# Reshaping an antibody against a THUMP domain

The target was the THUMP domain of a probable tRNA sulfurtransferase from Thermus thermophilus. The binding site covered one face of a helix and the strands and loops beside it.

Target sequence: PEAKARLQDTLGVERFARVHRTPPDLEALKAALEKALEGQAFGSFRITAKRSDKAFPLTSPEIERALGAFVKGKTGAPVRLKGAEREFVVRVLPGAALLEVER

Starting antibody Fv: VH: QVQLVQSGAEVKKPGSSVKVSCKASGGTFSNSRINWVRQAPGQGLEWMGGIIVIFGTTNYAQKFQGRVTITADKSTSTAYMELSSLRSEDTAVYYCARVFLGPKGWTATMDVWGQGTTVTVSS VL: QSVLTQPPSASGTPGQRVTISCSGSSSDLSVAFINWYQQLPGTAPKLLIYDNNKRPSGVPDRFSGSKSGTSASLAISGLQSEDEADYYCAALGYDVDGWVFGGGIKLTVL

Predicted complex (target, then binder):
């Protein structure tokens, strides 16, 4: 299920993003991404992966590559590491993963 | 029903340029991505580049970077591919193809293709 | 350098099941979606399979696709004479800003 959460509430600055909680695996993250992409349009994007579970079988760059290929395959939008119109942040934690979609 | 109709066959000399048009009808153009794919005689398919019409974003295959220019004119629902500094190995059928936009949103899939434009480069 | 490799030809007889292969040269292709295109002689390519295993409307269910790692397969059951064509796999890889096509495979129906 989708949830809204405060992210990085530092020194009076509030940021809001839609957060999708998934099992900590790549296929579940792809399913969440597919739902998050419905009705969305953008000219470029990037994936930023932050991995705190070192037992997870992929490194952060490998997660970024896999999920980036997925989004690129679904949308055809190019990956831009600087100045992307849309950023998807993925956090891999022990026992869970979070997909954060900022607007 | 979306159709892509391309300009007619061309015969060109080495060193010249060719500009092939691809006119869309029966559907939305501004929500389209238009790709260009060529096929030399007896050979396979080769992606050259594409444009996301609504954003104006272009991508080119490295092999063609610097020689190919892809543009779109929303007012006439027409995309163009211009290839410069032509050589004999550029002799091919050039196809435009639209990326599929399903009712549930995005796809990167080329689902509608133009009829092809034969470009012959010879002395 | 990402490359998709297909055998140059295959053949079968009417009613037979044939499988056409496509293999990728790099791990980037293990995460890519594979599409399949059919090209009848003298015509533009036609989308046959997208996203590894999905059929667009109007494509008979005797065509099916699958993918494992960097390898993909197109299966054609109940082979018909009209299936004689060239078949291309294609992928949109992460490190390449565009489509990579296999070399194509000529299917002959005997």
């Amino acid at each position: 299920p989708e949830a809204k959460a405060r992210l990085q509430d530092t020194l009076g600055v509030e940021r809001f993003a839609r957060v999708h909680r998934t099992p900590p695996d790549l296929e579940a993250l792809k399913a969440a991404l597919e739902k998050a992409l419905e009705g969305q349009a953008f000219g470029s994007f990037r994936i930023t992966a932050k991995r705190s579970d070192k037992a997870f079988p992929l490194t952060s760059p490998e997660i970024e590559r896999a999920l980036g290929a997925f989004v690129k395959g679904k949308t055809g939008a190019p990956v831009r590491l600087k100045g992307a119109e849309r950023e998807f942040v993925v956090r891999v934690l022990p026992g869970a993963a979070l997909l954060e979609v900022e607007r | 029903q979306v159709q892509l109709v391309q300009s007619g066959a061309e015969v060109k000399k080495p060193g010249s340029s060719v500009k092939v048009s691809c006119k869309a009808s029966g559907g939305t153009f501004s929500n389209s991505r238009i790709n260009w794919v060529r096929q030399a005689p007896g050979q396979g398919l080769e992606w050259m580049g594409g444009i996301i019409v609504i954003f104006g974003t272009t991508n080119y295959a490295q092999k063609f970077q610097g020689r190919v220019t892809i543009t779109a004119d929303k007012s006439t629902s027409t995309a163009y591919m211009e290839l410069s500094s032509l050589r004999s190995e550029d002799t091919a059928v050039y196809y435009c193809a639209r990326v599929f936009l399903g009712p549930k949103g995005w796809t990167a899939t080329m689902d509608v293709w133009g009829q092809g434009t034969t470009v012959t480069v010879s002395s | 350098q990402s490359v998709l490799t297909q055998p140059p030809s295959a053949s079968g007889t009417p009613g037979q099941r044939v499988t056409i292969s496509c293999s990728g040269s790099s791990s980037d292709l293990s995460v890519a979606f594979i599409n399949w295109y059919q090209q009848l002689p003298g015509t533009a390519p036609k989308l046959l399979i997208y996203d590894n295993n999905k059929r667009p409307s109007g494509v008979p269910d005797r065509f099916s696709g699958s993918k494992s790692g960097t390898s993909a397969s197109l299966a054609i059951s109940g082979l018909q004479s009209e299936d004689e064509a060239d078949y291309y796999c294609a992928a949109l890889g992460y490190d390449v800003d565009g489509w990579v096509f296999g070399g194509g495979i000529k299917l002959t129906v005997l």

Binder residues carry H: for the heavy chain or L: for the light, and target residues have no prefix. Numbering is sequential along each chain. All structures and outcomes here were computed from predicted interfaces, and none was measured.

Initially, the light chain lay along the helix, pairing acidic side chains with R65, K72 and K74. The heavy chain covered the helix end and the loops around A41 and P78.

## Trial 1: H:F100L and H:G102A

The H:F100L and H:G102A swaps seemed to do little to predicted binding. Neither CDR-H3 position held a steady target contact before or after, which probably explained the tolerance, although H:A108 lost its packing against G73. The starting design remained the best design so far.

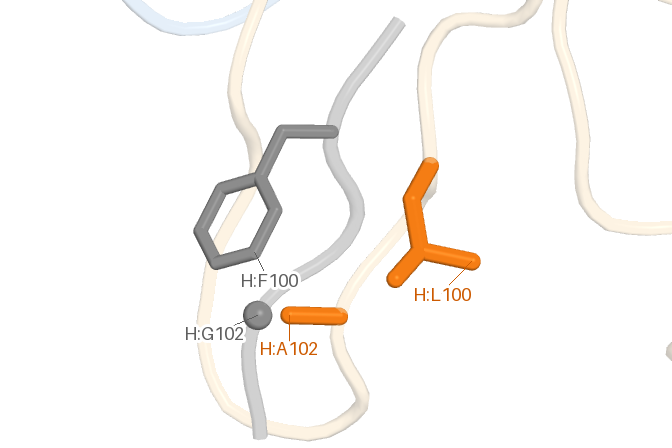
H:F100L and H:G102A, with no target residue near enough to draw; close-ups show old side chains in gray, new ones in orange and target residues in blue. These views use one predicted model apiece and draw its polar contacts as dashes; only those that persist from model to model count as bonds in the text.

## Trial 2: H:N59K and L:Y94N

For H:N59K and L:Y94N, predicted binding suffered. H:N59 had only grazed P78 and R80, whereas L:Y94 had rested against R65, G68, A69 and V79. The variant had no reliable pose, so its new contacts were unknown. Asparagine may have been too small to replace the ring, or lysine may have repelled R80.

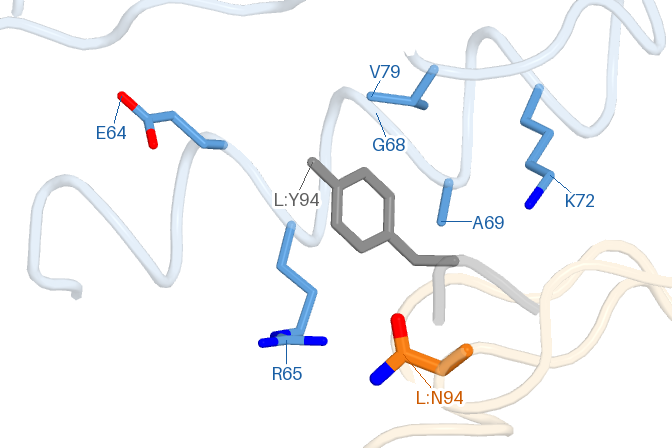
L:Y94N overlaid on the earlier pose, near R65, G68, A69 and V79.

## Trial 3: H:W106Y, H:A108G and L:V31A

In silico, H:W106Y, H:A108G and L:V31A lowered the expected affinity. Each shrank a packing residue: H:W106 had met A41 and T75, H:A108 had met G73, and L:V31 had met A66 and A69. Lost nonpolar contact was a plausible cause, but the complex was too uncertain to confirm it.

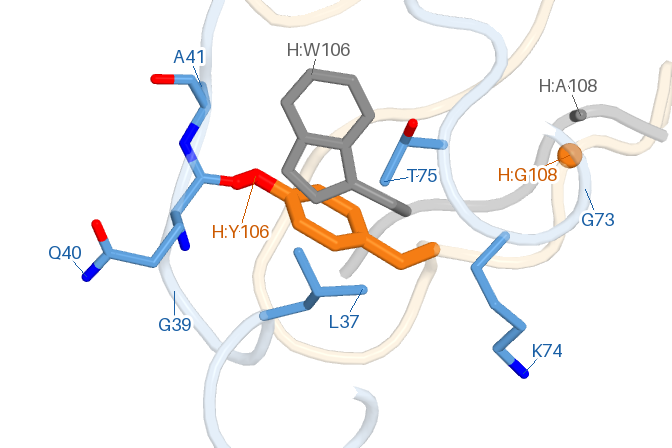
H:W106Y and H:A108G beside Q40, A41, G73, K74 and T75.

## Trial 4: H:A108R, L:L92I and L:G93A

With H:A108R, L:L92I and L:G93A, the binder was predicted to grip worse. H:A108 had sat close enough for a backbone hydrogen bond with K74, while both light-chain residues had engaged K72. No dependable pose emerged. Arginine may have been unwelcome near these lysines, or isoleucine's branching may have disturbed CDR-L3.

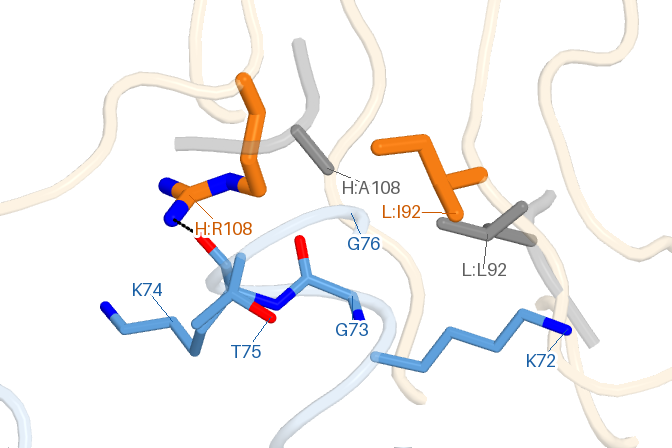
H:A108R and L:L92I near K72, G73 and K74.

## Trial 5: H:F55Y and L:Y94F

The H:F55Y and L:Y94F swaps seemed to hurt modelled binding. One added a hydroxyl to the ring covering A41, F42 and G43, and the other removed one from the ring against the helix. Though chemically conservative, the pair left the antibody without a convincing placement, and neither swap could be singled out.

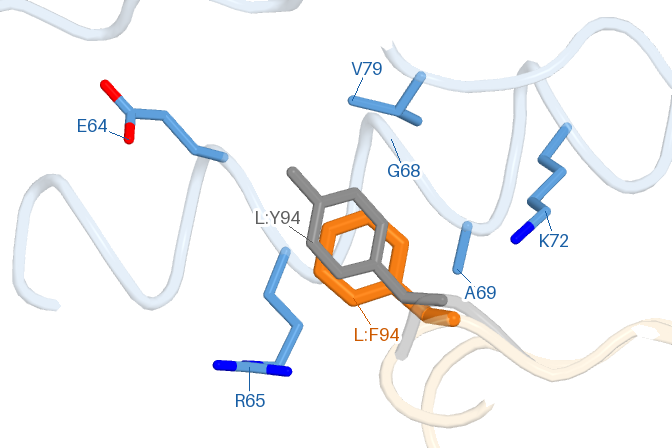
L:Y94F on the earlier pose, beside E64, R65, G68 and V79.

## Trial 6: H:A108T, L:F33W and L:Y94M

As for H:A108T, L:F33W and L:Y94M, computed binding weakened. H:A108 had touched G73, and L:F33 had covered F70, G73 and K74. Enlarging both may have crowded the helix end, while methionine lacked the flat face of L:Y94. Without a trustworthy pose, these explanations remained guesses.

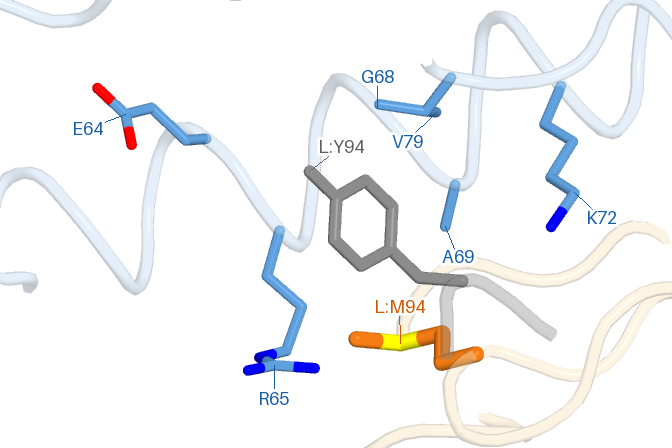
L:Y94M on the earlier pose, near R65, G68, A69 and K72.

## Trial 7: H:R33E, H:I52N and L:D51T

In silico, H:R33E, H:I52N and L:D51T left expected affinity about the same. The hydrogen bond from H:R33 to the T75 backbone, the packing of H:I52 on A77 and the salt bridge from L:D51 to K74 all disappeared, along with some other heavy-chain packing. H:A108 gained a backbone hydrogen bond with G73. The lost contacts were apparently dispensable or compensated, and the swaps were not kept.

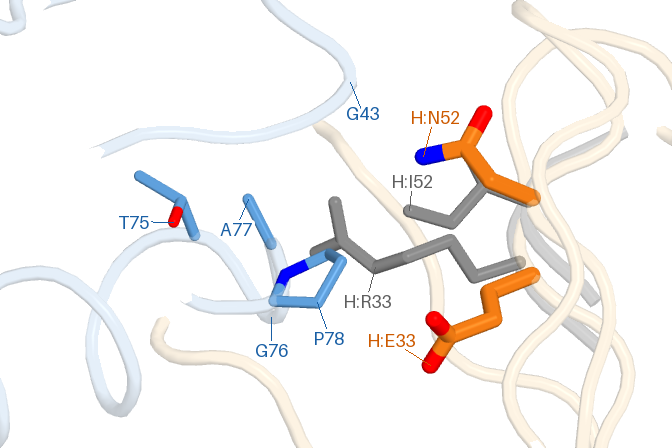
H:I52N and H:R33E near T75, G76, A77 and P78.

## Trial 8: H:F55N, H:A108L and L:D95E

With H:F55N, H:A108L and L:D95E, the modelled grip was worse. Asparagine removed the ring covering A41 through G43, leucine added bulk beside G73, and glutamate lengthened the salt-bridge partner of R65. Any of these could have spoiled the fit, and no credible pose distinguished them.

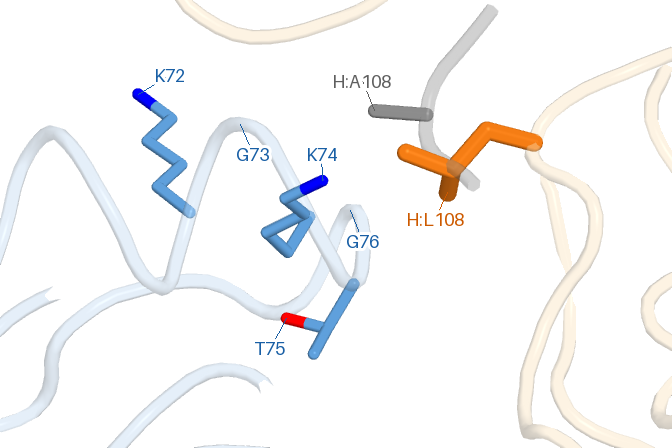
H:A108L beside G73, K74 and T75.

## Trial 9: H:G102A and L:G93I

The H:G102A and L:G93I swaps seemed to help predicted binding greatly. H:A102 still made no steady contact, and L:I93 kept glycine's backbone hydrogen bond to K72. Elsewhere, L:D28 gained a salt bridge with R65, and L:L92 gained packing on G73 as H:A108 lost it.

Replacing flexible glycines may have steadied the loops and positioned their neighbours. H:G102A had also appeared in the neutral trial 1, which pointed toward L:G93I without isolating it. Both swaps were carried forward in the new best design so far.

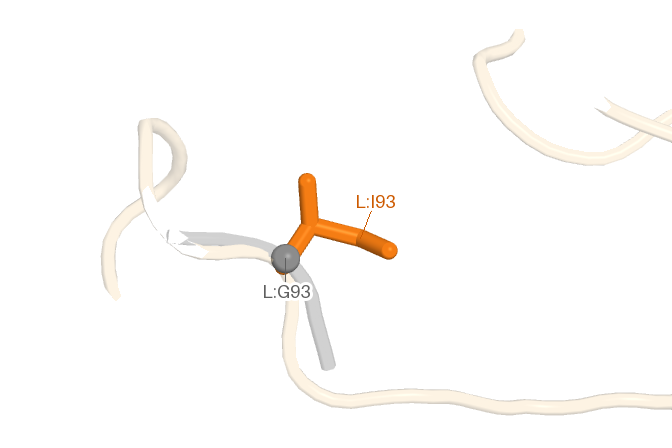
L:G93I, with no target residue near enough to draw.

## Trial 10: H:W106P and L:L92D

For H:W106P and L:L92D, predicted binding suffered badly. H:W106 had leaned on A41, and L:L92 on K72 and G73. The variant could not be placed reliably. Proline may have bent CDR-H3, or aspartate may have been costly to bury where leucine had packed, even beside a lysine.

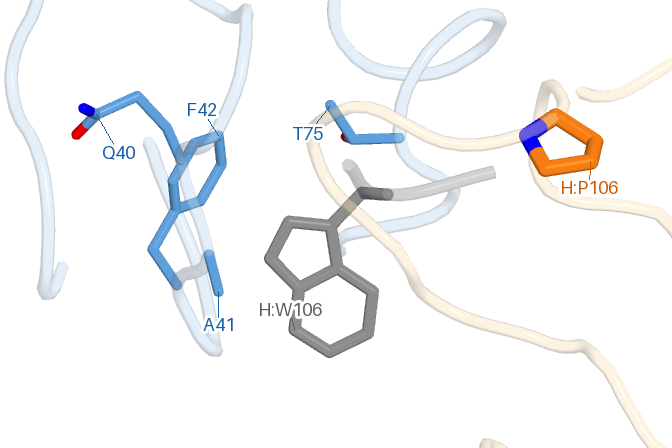
H:W106P on the earlier pose, near Q40, A41, F42 and T75.

## Trial 11: H:W106Y, L:V31A and L:Y94F

In silico, H:W106Y, L:V31A and L:Y94F sharply lowered expected affinity. H:Y106 lost tryptophan's contact with A41 and only brushed K74. L:A31 still touched A69, and L:F94 kept tyrosine's contacts. The visible loss was thus in CDR-H3, but the contacts did not fully explain so large a drop.

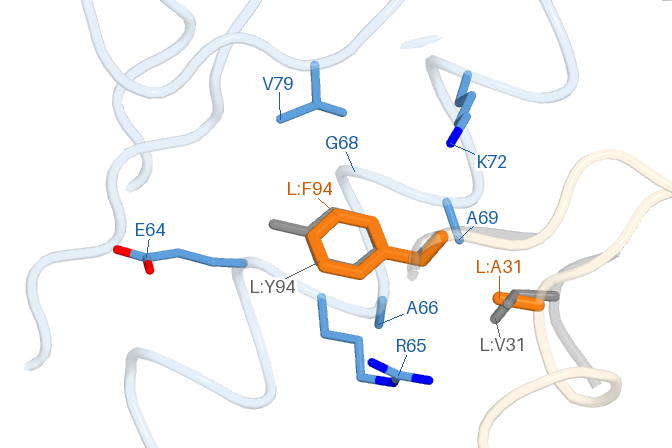
L:Y94F and L:V31A near R65, A66, G68 and A69.

## Trial 12: H:R33Y, H:T107R and L:Y94R

With H:R33Y, H:T107R and L:Y94R, the binder was predicted to grip far worse. H:R33 had bonded to the T75 backbone, H:T107 had skimmed K74 and T75, and L:Y94 had lain against the helix. The new pose was uncertain, but arginines near R65, K72 and K74 plausibly brought repulsion.

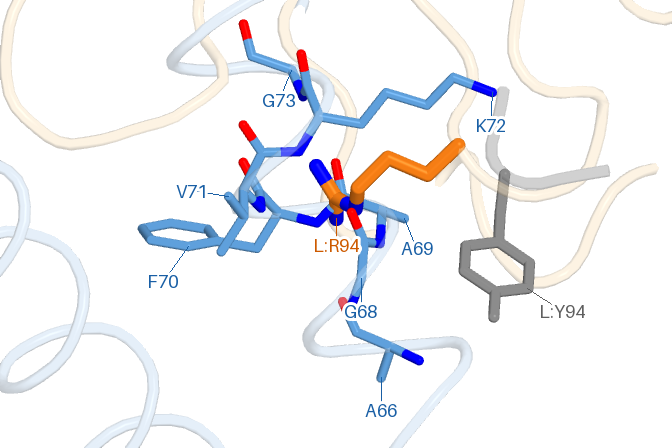
L:Y94R on the earlier pose, near G68, A69 and K72.

## Trial 13: H:N31K, H:T57V and L:D95Y

The H:N31K, H:T57V and L:D95Y swaps seemed to help computed binding. H:K31, like the asparagine before it, made no steady contact. H:V57 packed against G43, which the more polar threonine had only grazed. L:Y95 exchanged aspartate's salt bridge for packing on R65, whose flat charged group can favor an aromatic partner.

Next door, L:Y94 left A69, reached F45 and I47, and hydrogen-bonded to the I47 backbone. These gains may have outweighed the loss of a backbone bond between H:K104 and G39 and of L:L92 packing on G73. All three swaps entered the best design so far, sharing the credit.

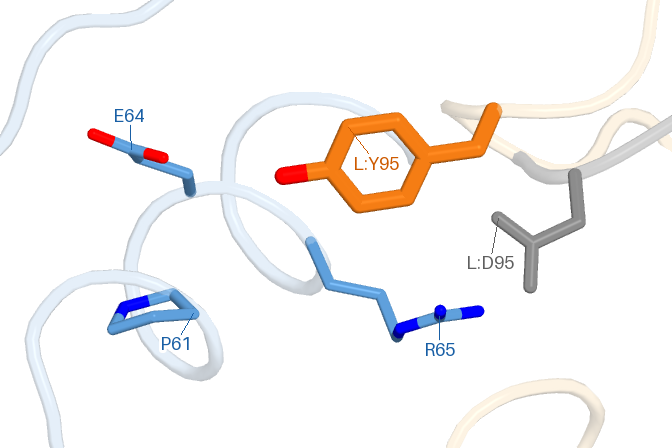
L:D95Y beside P61, E64 and R65.

## Trial 14: H:F55L and L:Y94F

As for H:F55L and L:Y94F, modelled binding fell steeply. H:L55 retained F42 but lost A41 and G43. L:F94, lacking the hydroxyl, lost the bond to I47 and the packing on F45, I47 and E64, and returned to A69. Contacts from H:I52 to G43, H:T58 to R80 and L:Y95 to R65 also vanished, suggesting that both chains had loosened.

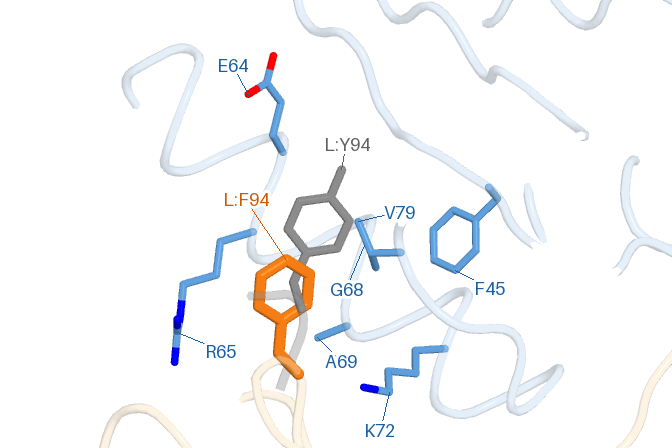
L:Y94F among F45, E64, R65, G68 and V79.

## Trial 15: L:D51P and L:Y94R

In silico, L:D51P and L:Y94R greatly reduced expected affinity. L:D51 had scarcely reached G73, whereas L:Y94 had bridged helix and strand. Arginine probably suited that space beside R65 poorly, although proline could also have distorted CDR-L2. No reliable pose settled the question.

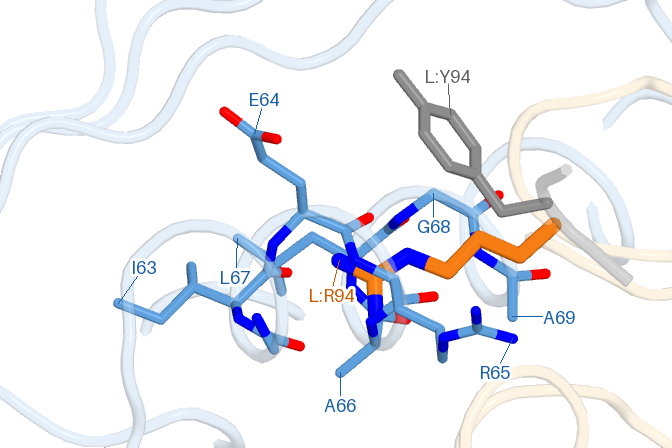
L:Y94R on the earlier pose, near E64, R65 and G68.

## Trial 16: L:V31E, L:L92I and L:Y95R

With L:V31E, L:L92I and L:Y95R, the computed grip was much weaker. The old residues had packed on A66, K72 and R65, respectively, and the new contacts were unresolved. Possible causes included a charge against nonpolar A66, altered branching beside K72 and repulsion from R65.

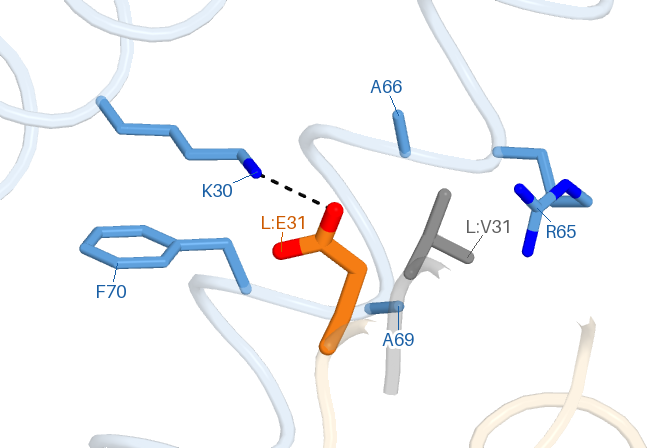
L:V31E near R65, A66, A69 and F70.

## Trial 17: H:W106E, L:S27D and L:L92W

The H:W106E, L:S27D and L:L92W swaps seemed to hurt predicted binding severely. H:W106 had by then only brushed A41, K74 and T75, and L:S27 had grazed R65, while L:L92 had packed on K72. Tryptophan may have overfilled leucine's space, or glutamate may have unsettled CDR-H3, but the pose was too doubtful to tell.

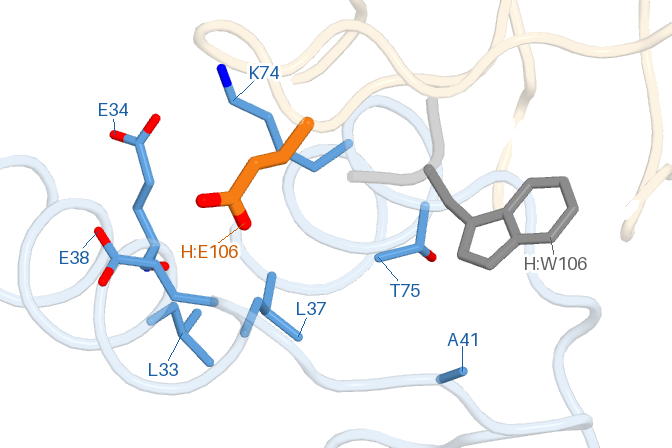
H:W106E on the earlier pose, near E34, E38, A41 and K74.

## What the predictions favored

The best design overall came from trial 13 and was predicted to bind far better than the start, with moderate confidence in its interface. It carried H:N31K, H:T57V, H:G102A, L:G93I and L:D95Y.

Final sequence: VH: QVQLVQSGAEVKKPGSSVKVSCKASGGTFSKSRINWVRQAPGQGLEWMGGIIVIFGVTNYAQKFQGRVTITADKSTSTAYMELSSLRSEDTAVYYCARVFLAPKGWTATMDVWGQGTTVTVSS VL: QSVLTQPPSASGTPGQRVTISCSGSSSDLSVAFINWYQQLPGTAPKLLIYDNNKRPSGVPDRFSGSKSGTSASLAISGLQSEDEADYYCAALIYYVDGWVFGGGIKLTVL

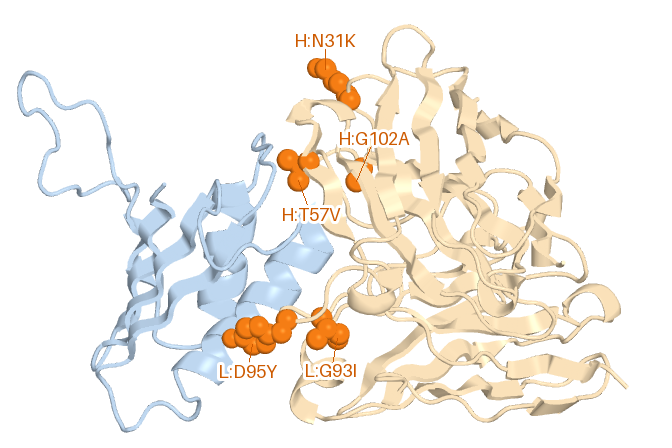
The whole final complex, with the target pale blue, the binder pale orange and side chains changed from the start as orange spheres.

The predictions favored a CDR-L3 that held K72 through backbone hydrogen bonds from L:I93, L:Y94 and L:V96, with L:L92 packed alongside. L:Y94 supplied a ring between helix and strand and a hydroxyl suited to the I47 backbone. R65 took both an aromatic partner, L:Y95, and an acidic one, L:D28. Nonpolar side chains covered much of the rest: L:V31, L:F33 and small H:A108 on the helix, and H:F55 and H:V57 on the loop around G43.

The predictions disfavored variants that replaced L:Y94, L:L92, L:V31, H:F55, H:W106 or H:A108, even conservatively, though these swaps always came with others. Taken together, they favored keeping those shapes and avoiding extra bulk at the helix end, charges on nonpolar patches, and new positive residues facing R65, K72 or K74.